Variants of a minibinder against a YbjN domain-containing protein

The target is a YbjN domain-containing protein from Eubacteriales, possibly a single domain of it.

Target sequence: MERSKQIMDALEALLREQGFDVQPDGRLDEHPGVNMLIPLQEDGTELVFAELHFITGPQGFDVIQLYTTLVGELQPQAAAETAKAIAVWNQDLLLGAFALRDDRQLYHRYCLTVPRSLAPGQAAALALDAFSFILGQIAEYHGDALLLASGTTFEALCAMD

The binder is a 69-residue minibinder that meets the target with two helices.

Starting sequence: SNEERVAKAEIGARKILGKIKEMKEELGPRAFPSEEDFEAVEEGAEKAIDNELEMFREAFEAAEEEAAQ

A model of the two together, with the target as the first chain:
């Protein structure tokens, strides 16, 4: 079995053990992956969409990309305020960064390097730990991200503190 | 089920409408210089909610097509 598949199968199993609702990857002609709809709150609310993909590097190291969409589409007028907000938020993140795709989609992206010396189960466990930490970071900002998508200003968000 | 997930996503997203009203009460003109600005943000919130629900529906459809293969 190919190493990328061994790692991603192990990661999928760990995610299911943790209670994540893992879906098949819809991109069969690309890298092996895991897709999930994730509630950020215990009551099942504040869903985000996560796409975890294994990427073979050209110089003998591998990467697992952890890509989480917070807001699927911003209104055009919200892009500037959202960009201001994530520039500030990113200063406090330990893993990865928030970004805007095409001034439209707000996401978080982190690329975890995977040494080829790690056993597949160990690589999967490392990815699960990183992803769990990332979800905790995202949960702190997701509500504010939706307020920005609605058209509020970053100044107003800061003033409500 | 997927319908239950969408319903929960809507409940969570609609909490935003309550927070927008709190911003108006707490900050007044600092957040919303005019009543028109406030109404625009309420309308923007409804559109943001609709966009989120559509994203989840599209993700469900993609997952179902993959599982069928």
């Amino acid at each position: 079995m190919e190493r990328s598949k061994q790692i991603m199968d192990a990661l999928e199993a760990l995610l299911r053990e943790q209670g994540f609702d893992v879906q098949p990857d819809g991109r069969l002609d690309e890298h092996p992956g895991v897709n999930m709809l994730i509630p950020l709150q215990e009551d099942g609310t504040e869903l985000v969409f996560a796409e975890l993909h294994f990427i073979t590097g050209p110089q003998g190291f591998d990467v697992i990309q952890l890509y989480t969409t917070l807001v699927g589409e911003l209104q055009p007028q919200a892009a500037a305020e959202t960009a201001k907000a994530i520039a500030v938020w990113n200063q406090d993140l330990l893993l990865g960064a928030f970004a805007l795709r095409d001034d439209r989609q707000l996401y978080h992206r982190y690329c975890l390097t995977v040494p080829r010396s790690l056993a597949p189960g160990q690589a999967a466990a490392l990815a699960l730990d990183a992803f769990s930490f990332i979800l905790g970071q995202i949960a702190e900002y997701h509500g504010d991200a939706l307020l920005l998508a609605s058209g509020t200003t970053f100044e107003a968000l800061c003033a409500m503190d | 089920s997927n319908e239950e997930r969408v319903a929960k996503a809507e409940i969570g997203a609609r909490k935003i409408l309550g927070k927008i009203k709190e911003m108006k009460e707490e900050l007044g003109p600092r957040a919303f210089p005019s009543e028109e600005d406030f109404e625009a943000v309420e309308e923007g919130a409804e559109k943001a909610i609709d966009n989120e629900l559509e994203m989840f529906r599209e993700a469900f459809e993609a997952a179902e097509e993959e599982a069928a293969q």

The site on the target has a helical part, including Leu146, Leu147, Ser150, Ala156, Ala159 and Met160, and a strand part, including Leu37, Leu47 and Val71. Loops add polar residues such as Asp21, Asp43 and Gln75. All structures and changes in binding described here come from prediction, not measurement. Mutations always refer to the binder, and each candidate is built on and compared with the current lead, initially the starting design.

L27P with V41I ranks far worse. In the lead, binder Leu27 rests against target Ala156, Ala159 and Met160, and binder Val41 against target Ser150 and Gly151. The candidate cannot be placed reliably on the target. Proline may disrupt the first helix, but its effect cannot be separated from that of the isoleucine.

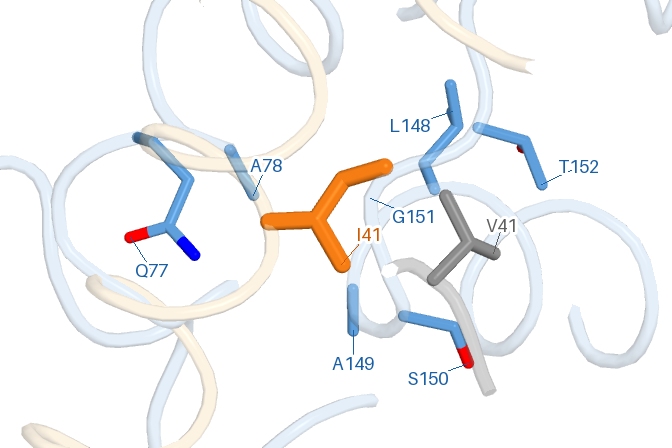
V41I laid onto the lead's pose near target Ser150, Gly151 and Thr152, with the old side chain gray, the new one orange and target residues blue. Dashes in these pictures mark polar contacts in a single prediction; the text counts only contacts that most of the models share.

G44K is predicted to be very damaging. Binder Gly44, in the second helix, only grazes target Gln75 and Ser150, and with lysine no dependable binding mode emerges. The helix probably passes too close to the target here to admit a long side chain.

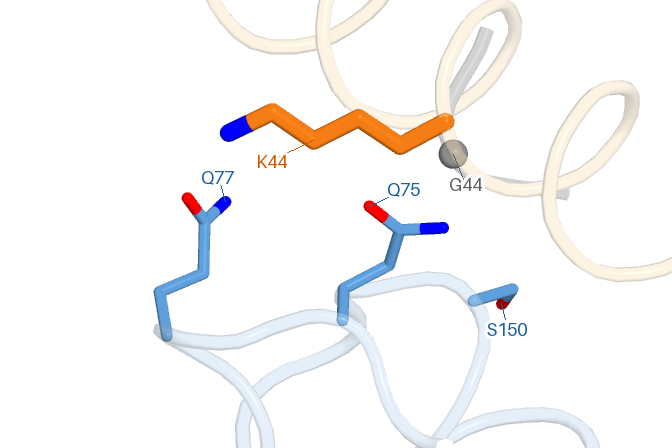
G44K beside target Gln75, Gln77 and Ser150.

A9W with V41H comes out far behind in the prediction. Binder Ala9 lightly touches target Leu47 in the lead, while binder Val41 sits against target Ser150 and Gly151. With rings at both positions, the binder's placement becomes uncertain. Crowding at either could be responsible.

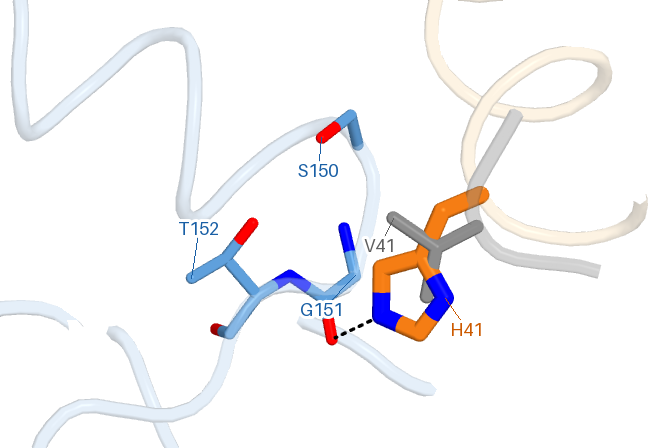
V41H beside target Ser150, Gly151 and Thr152.

For V41F alone, predicted affinity is much lower. The valine's fit against target Ser150 and Gly151 gives way to a complex that cannot be modelled with confidence. These small residues presumably bring the target backbone close, leaving room for valine but not for an aromatic ring.

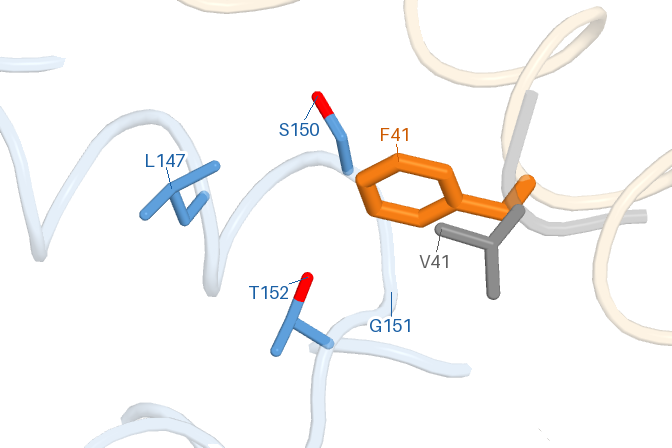
V41F with target Leu147, Ser150, Gly151 and Thr152.

E26K with F60L ranks far better and becomes the current lead. Binder residue 26 still contacts target Met160, and binder residue 60 still contacts target Leu37. Elsewhere, binder Glu22 now reaches target Met160, and binder Glu52 reaches target Val71. Leucine may fit the strand surface more easily, and lysine may reduce repulsion between two acidic proteins, but neither mutation can be credited alone. Both are carried forward.

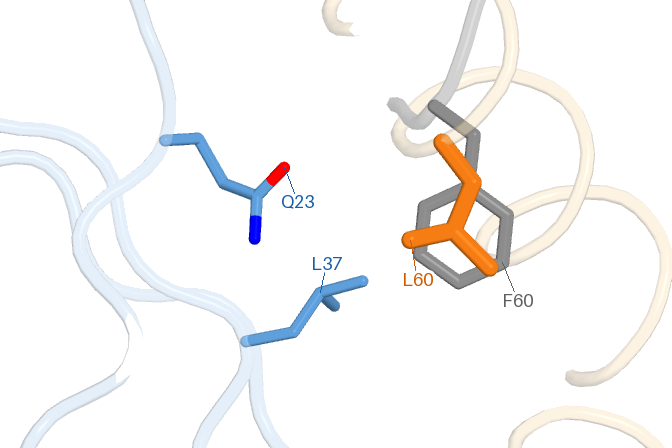
F60L beside target Gln23 and Leu37.

V41A with E52Q falls far behind the new lead in the prediction. Binder Ala41 only brushes target Ser150 and loses target Gly151. Binder Gln52 keeps the glutamate's contacts with target Val71 and Leu146 and its hydrogen bond to the target's Gly72 backbone, adding another to the target's Leu70 backbone. Lost packing by the valine is a plausible cause, although removing the glutamate's charge may also matter.

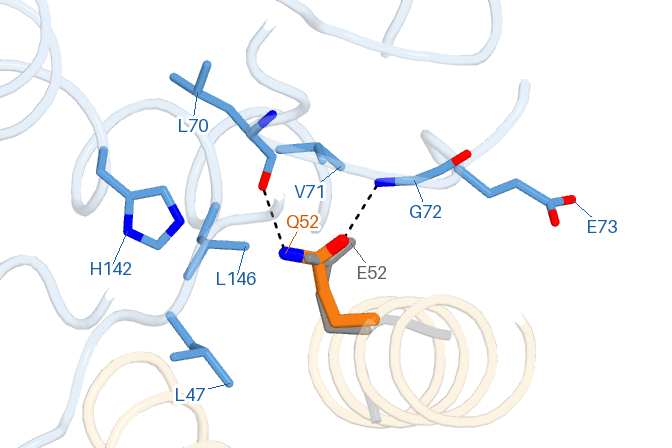
E52Q among target Leu70, Val71, Gly72 and Leu146.

Together, L27W and G44T are predicted to be strongly damaging. In the lead, binder Leu27 fits against target Ala156, Ala159 and Met160, and binder Gly44 skims target Gln75, Ala149 and Ser150. The candidate has no trustworthy docked arrangement, perhaps because one or both larger side chains hold the surfaces apart.

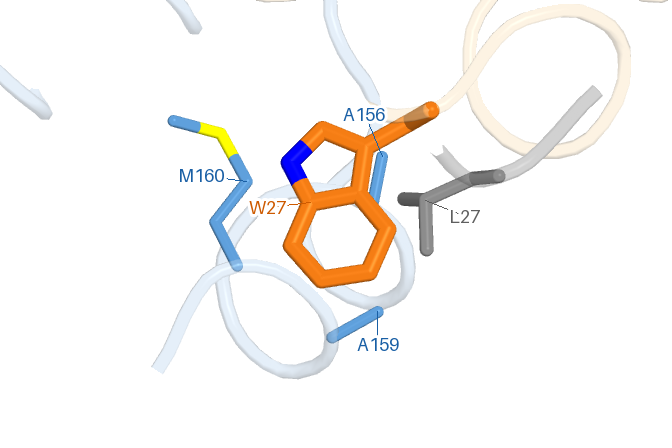
L27W beside target Ala156, Ala159 and Met160.

L27F with V41H ranks much worse. The model is too uncertain to show what replaces the leucine's contacts around target Ala159 or the valine's at target Ser150 and Gly151. The result fits a lack of room for rings at binder position 41, so it says little about phenylalanine at binder position 27.

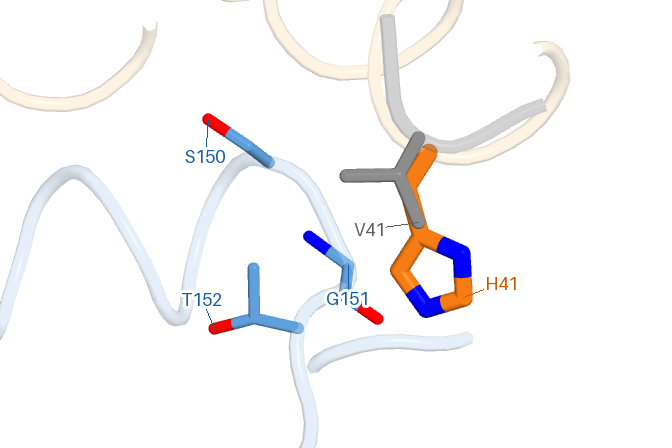
V41H laid onto the lead's pose near target Ser150, Gly151 and Thr152.

With E22L, predicted affinity is lower. Both glutamate and leucine lie against target Met160, so the contacts do not explain the loss. A hydrophobic neighbour is not sufficient reason to make a binder residue hydrophobic.

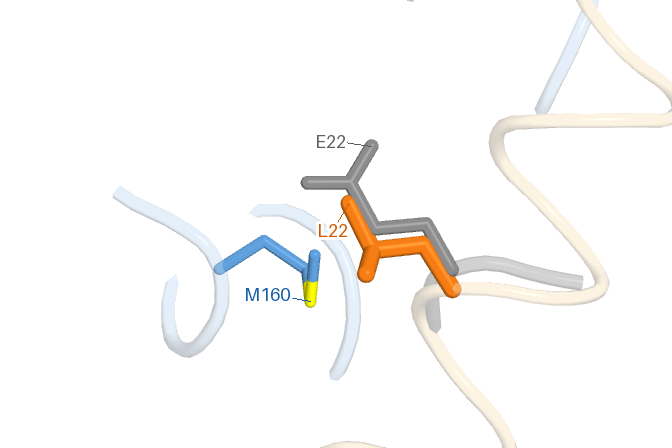
E22L beside target Met160.

M23E comes out far behind in the prediction. Binder Met23 nestles among target Thr152, Ala156, Leu157 and Met160, whereas the glutamate variant finds no convincing placement. Burying a charge in this largely nonpolar patch probably costs too much, since it sheds water without gaining an oppositely charged partner.

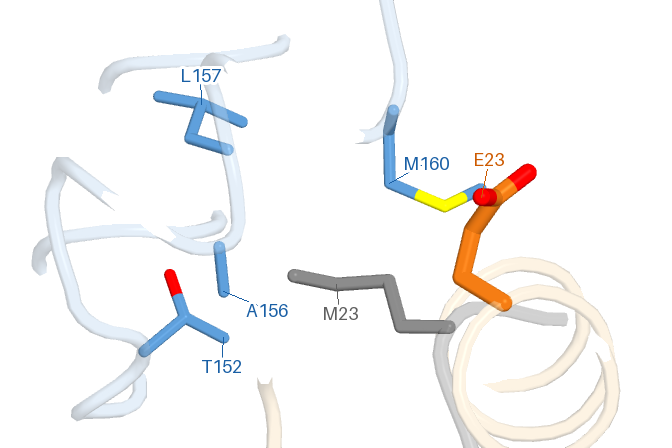
M23E laid onto the lead's pose among target Thr152, Ala156, Leu157 and Met160.

E52F gives much lower predicted affinity. The glutamate's contacts with target Val71 and Leu146 and its hydrogen bond to the target's Gly72 backbone disappear, and the ring lies against target Leu37 and Leu47 instead. Binder Ala9, Ala48 and Leu60 lose target Leu47, Ala149 and Leu37, respectively. The phenylalanine seems both to remove a polar anchor and to displace existing packing.

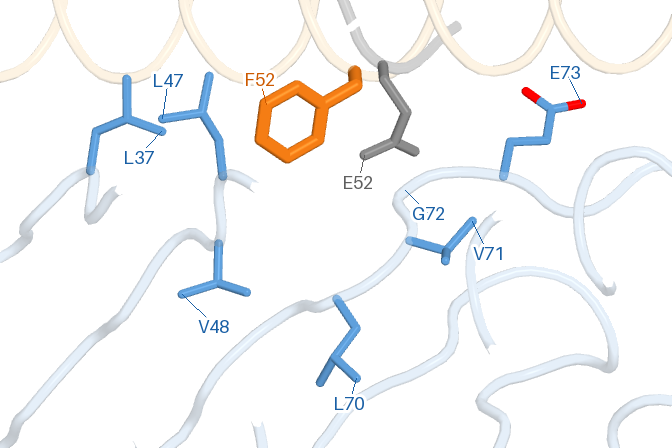
E52F with target Leu37, Leu47, Val71 and Gly72.

A45S ranks worse. Like the alanine, the serine makes only glancing contact with target Ser150. Elsewhere, binder Lys8 gains a hydrogen bond to the target's Asp43 backbone, and target Thr45 gains packing from binder Ile11 and a hydrogen bond from binder Lys15. Binder Ala9 and Ile16, however, lose target Leu47 and Leu147, respectively. The new loop contacts apparently do not repay the lost hydrophobic ones.

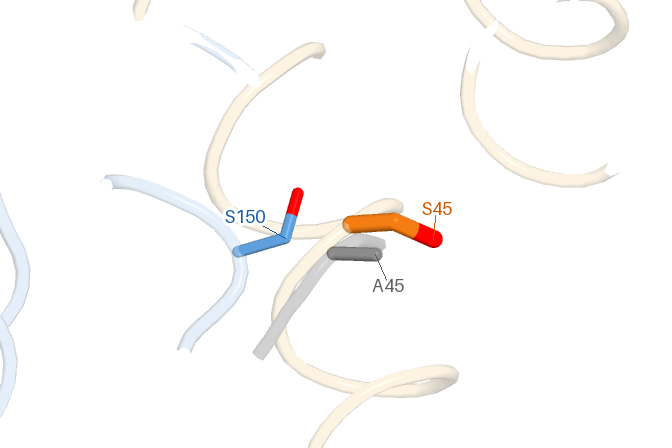
A45S beside target Ser150.

R5Y is predicted to be tolerated, ranking about level with the lead, and is not carried forward. The arginine's salt bridge to target Asp21 is exchanged for tyrosine packing against target Leu47. The two interactions may be of similar worth.

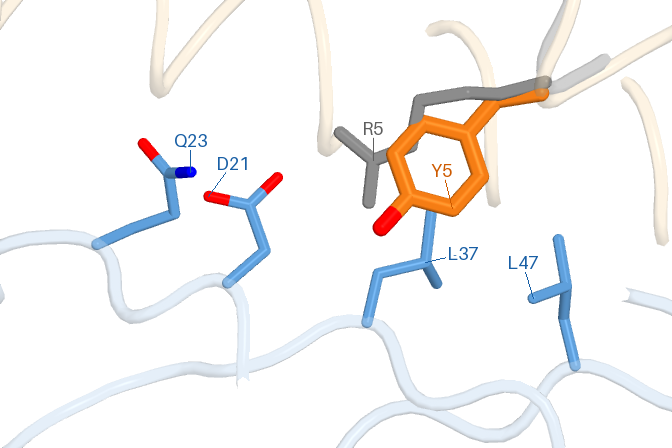
R5Y with target Asp21, Gln23, Leu37 and Leu47.

Combining A45R and E52I lowers predicted affinity sharply. No well-defined complex results. Arginine puts a long, charged chain where alanine just reaches target Ser150, and isoleucine's side chain cannot make the glutamate's hydrogen bond to the target's Gly72 backbone. Either could account for the drop.

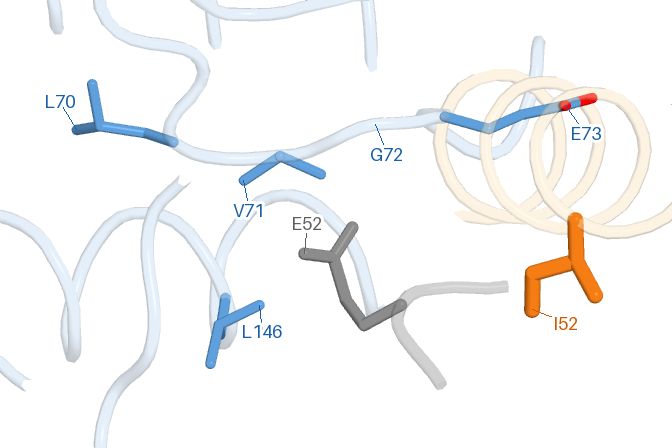
E52I laid onto the lead's pose near target Val71, Gly72 and Leu146.

M23W with A40L ranks far worse. The lead has binder Met23 in the patch around target Ala156 and Met160, and binder Ala40 in faint contact with target Ser150. With both enlarged, the binder's position is unresolved. Excess bulk is a reasonable explanation, though it cannot be assigned to one position.

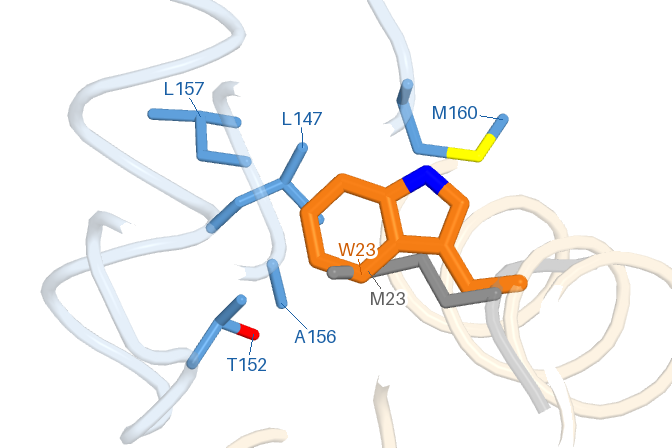
M23W among target Leu147, Thr152, Ala156, Leu157 and Met160.

A13L is predicted to be advantageous, and this candidate becomes the current lead. Binder Ala13 has no consistent contact with the target, whereas leucine extends from the first helix to target Leu146. Binder Ile16, Ala48 and Glu52 give up contacts with target Leu147, Ala149 and Leu146, respectively. The leucine probably fills spare room beside a hydrophobic side chain, and this appears to outweigh the losses.

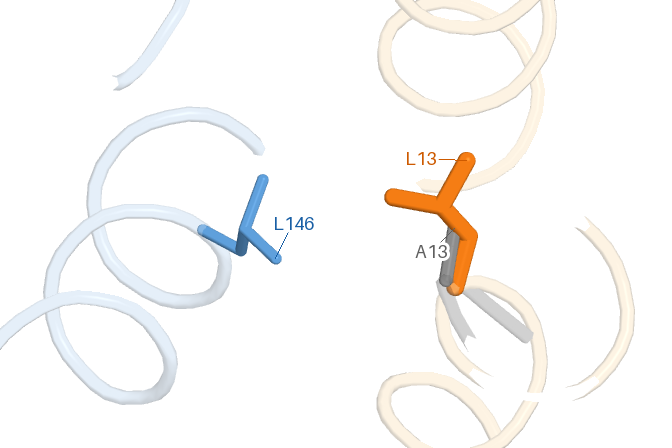
A13L beside target Leu146.

I16Y comes out behind that lead in the prediction. The tyrosine keeps the isoleucine's contact with target Leu146, adds target Gly143 and Leu147, and forms a hydrogen bond with target Glu46. Binder Lys8 also gains contact with target Gly44, but binder Arg30 loses its salt bridge to target Glu155. The ring may shift the binder enough to cancel its local gains.

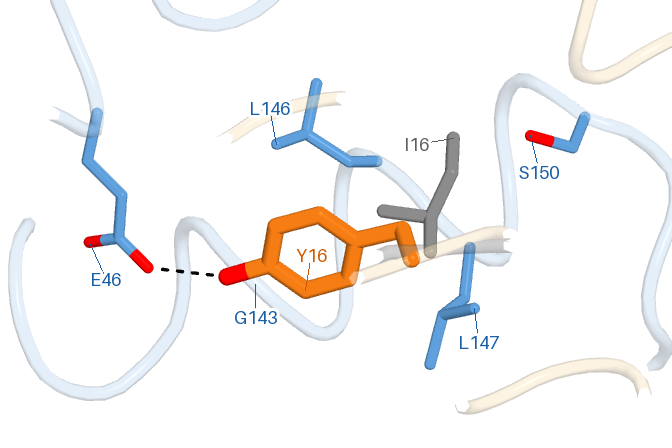
I16Y with target Glu46, Gly143, Leu146 and Leu147.

The best design overall carries A13L, E26K and F60L. It ranks far better than the start, and its interface is predicted with confidence.

Final sequence: SNEERVAKAEIGLRKILGKIKEMKEKLGPRAFPSEEDFEAVEEGAEKAIDNELEMFREALEAAEEEAAQ

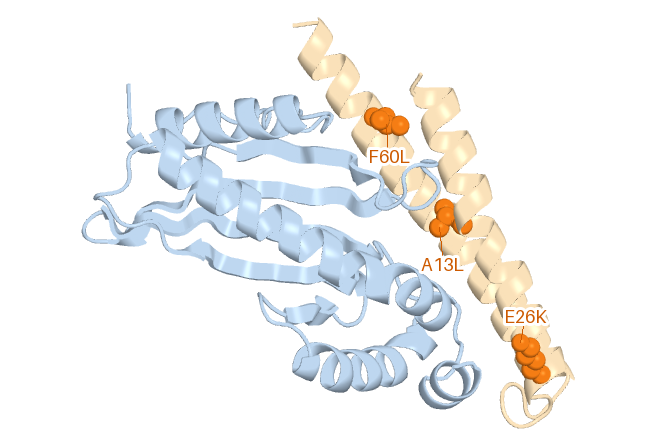
The final complex, with the target pale blue, the binder pale orange and the side chains from A13L, E26K and F60L as orange spheres.

The predictions favor a nonpolar face on the binder's first helix: Leu13, Ile16 and Ile20 against target Leu146 and Leu147, and binder Met23 and Leu27 against the patch around target Ala156 and Met160. On the binder's second helix, they favor small residues facing target Ser150, namely a compact Val41 with Gly44 and Ala45. Binder Glu52 supplies a hydrogen bond to the target's Gly72 backbone, while binder Phe56 and Leu60 cover the strand surface around target Leu37. Binder Lys26 and Leu60 are supported only as a pair, and binder position 5 accepts either arginine or tyrosine.

The predictions argue against a negative charge at binder position 23, phenylalanine at 41 or 52 and a long side chain at 44, and less strongly against tyrosine at 16, leucine at 22 and serine at 45. Replacements for binder Ala9, Leu27 and Ala40 fare badly only in combinations, so their individual effects remain open. Added bulk is favored where an aliphatic side chain can reach target Leu146, while extra contacts or hydrogen bonds alone do not ensure higher predicted affinity.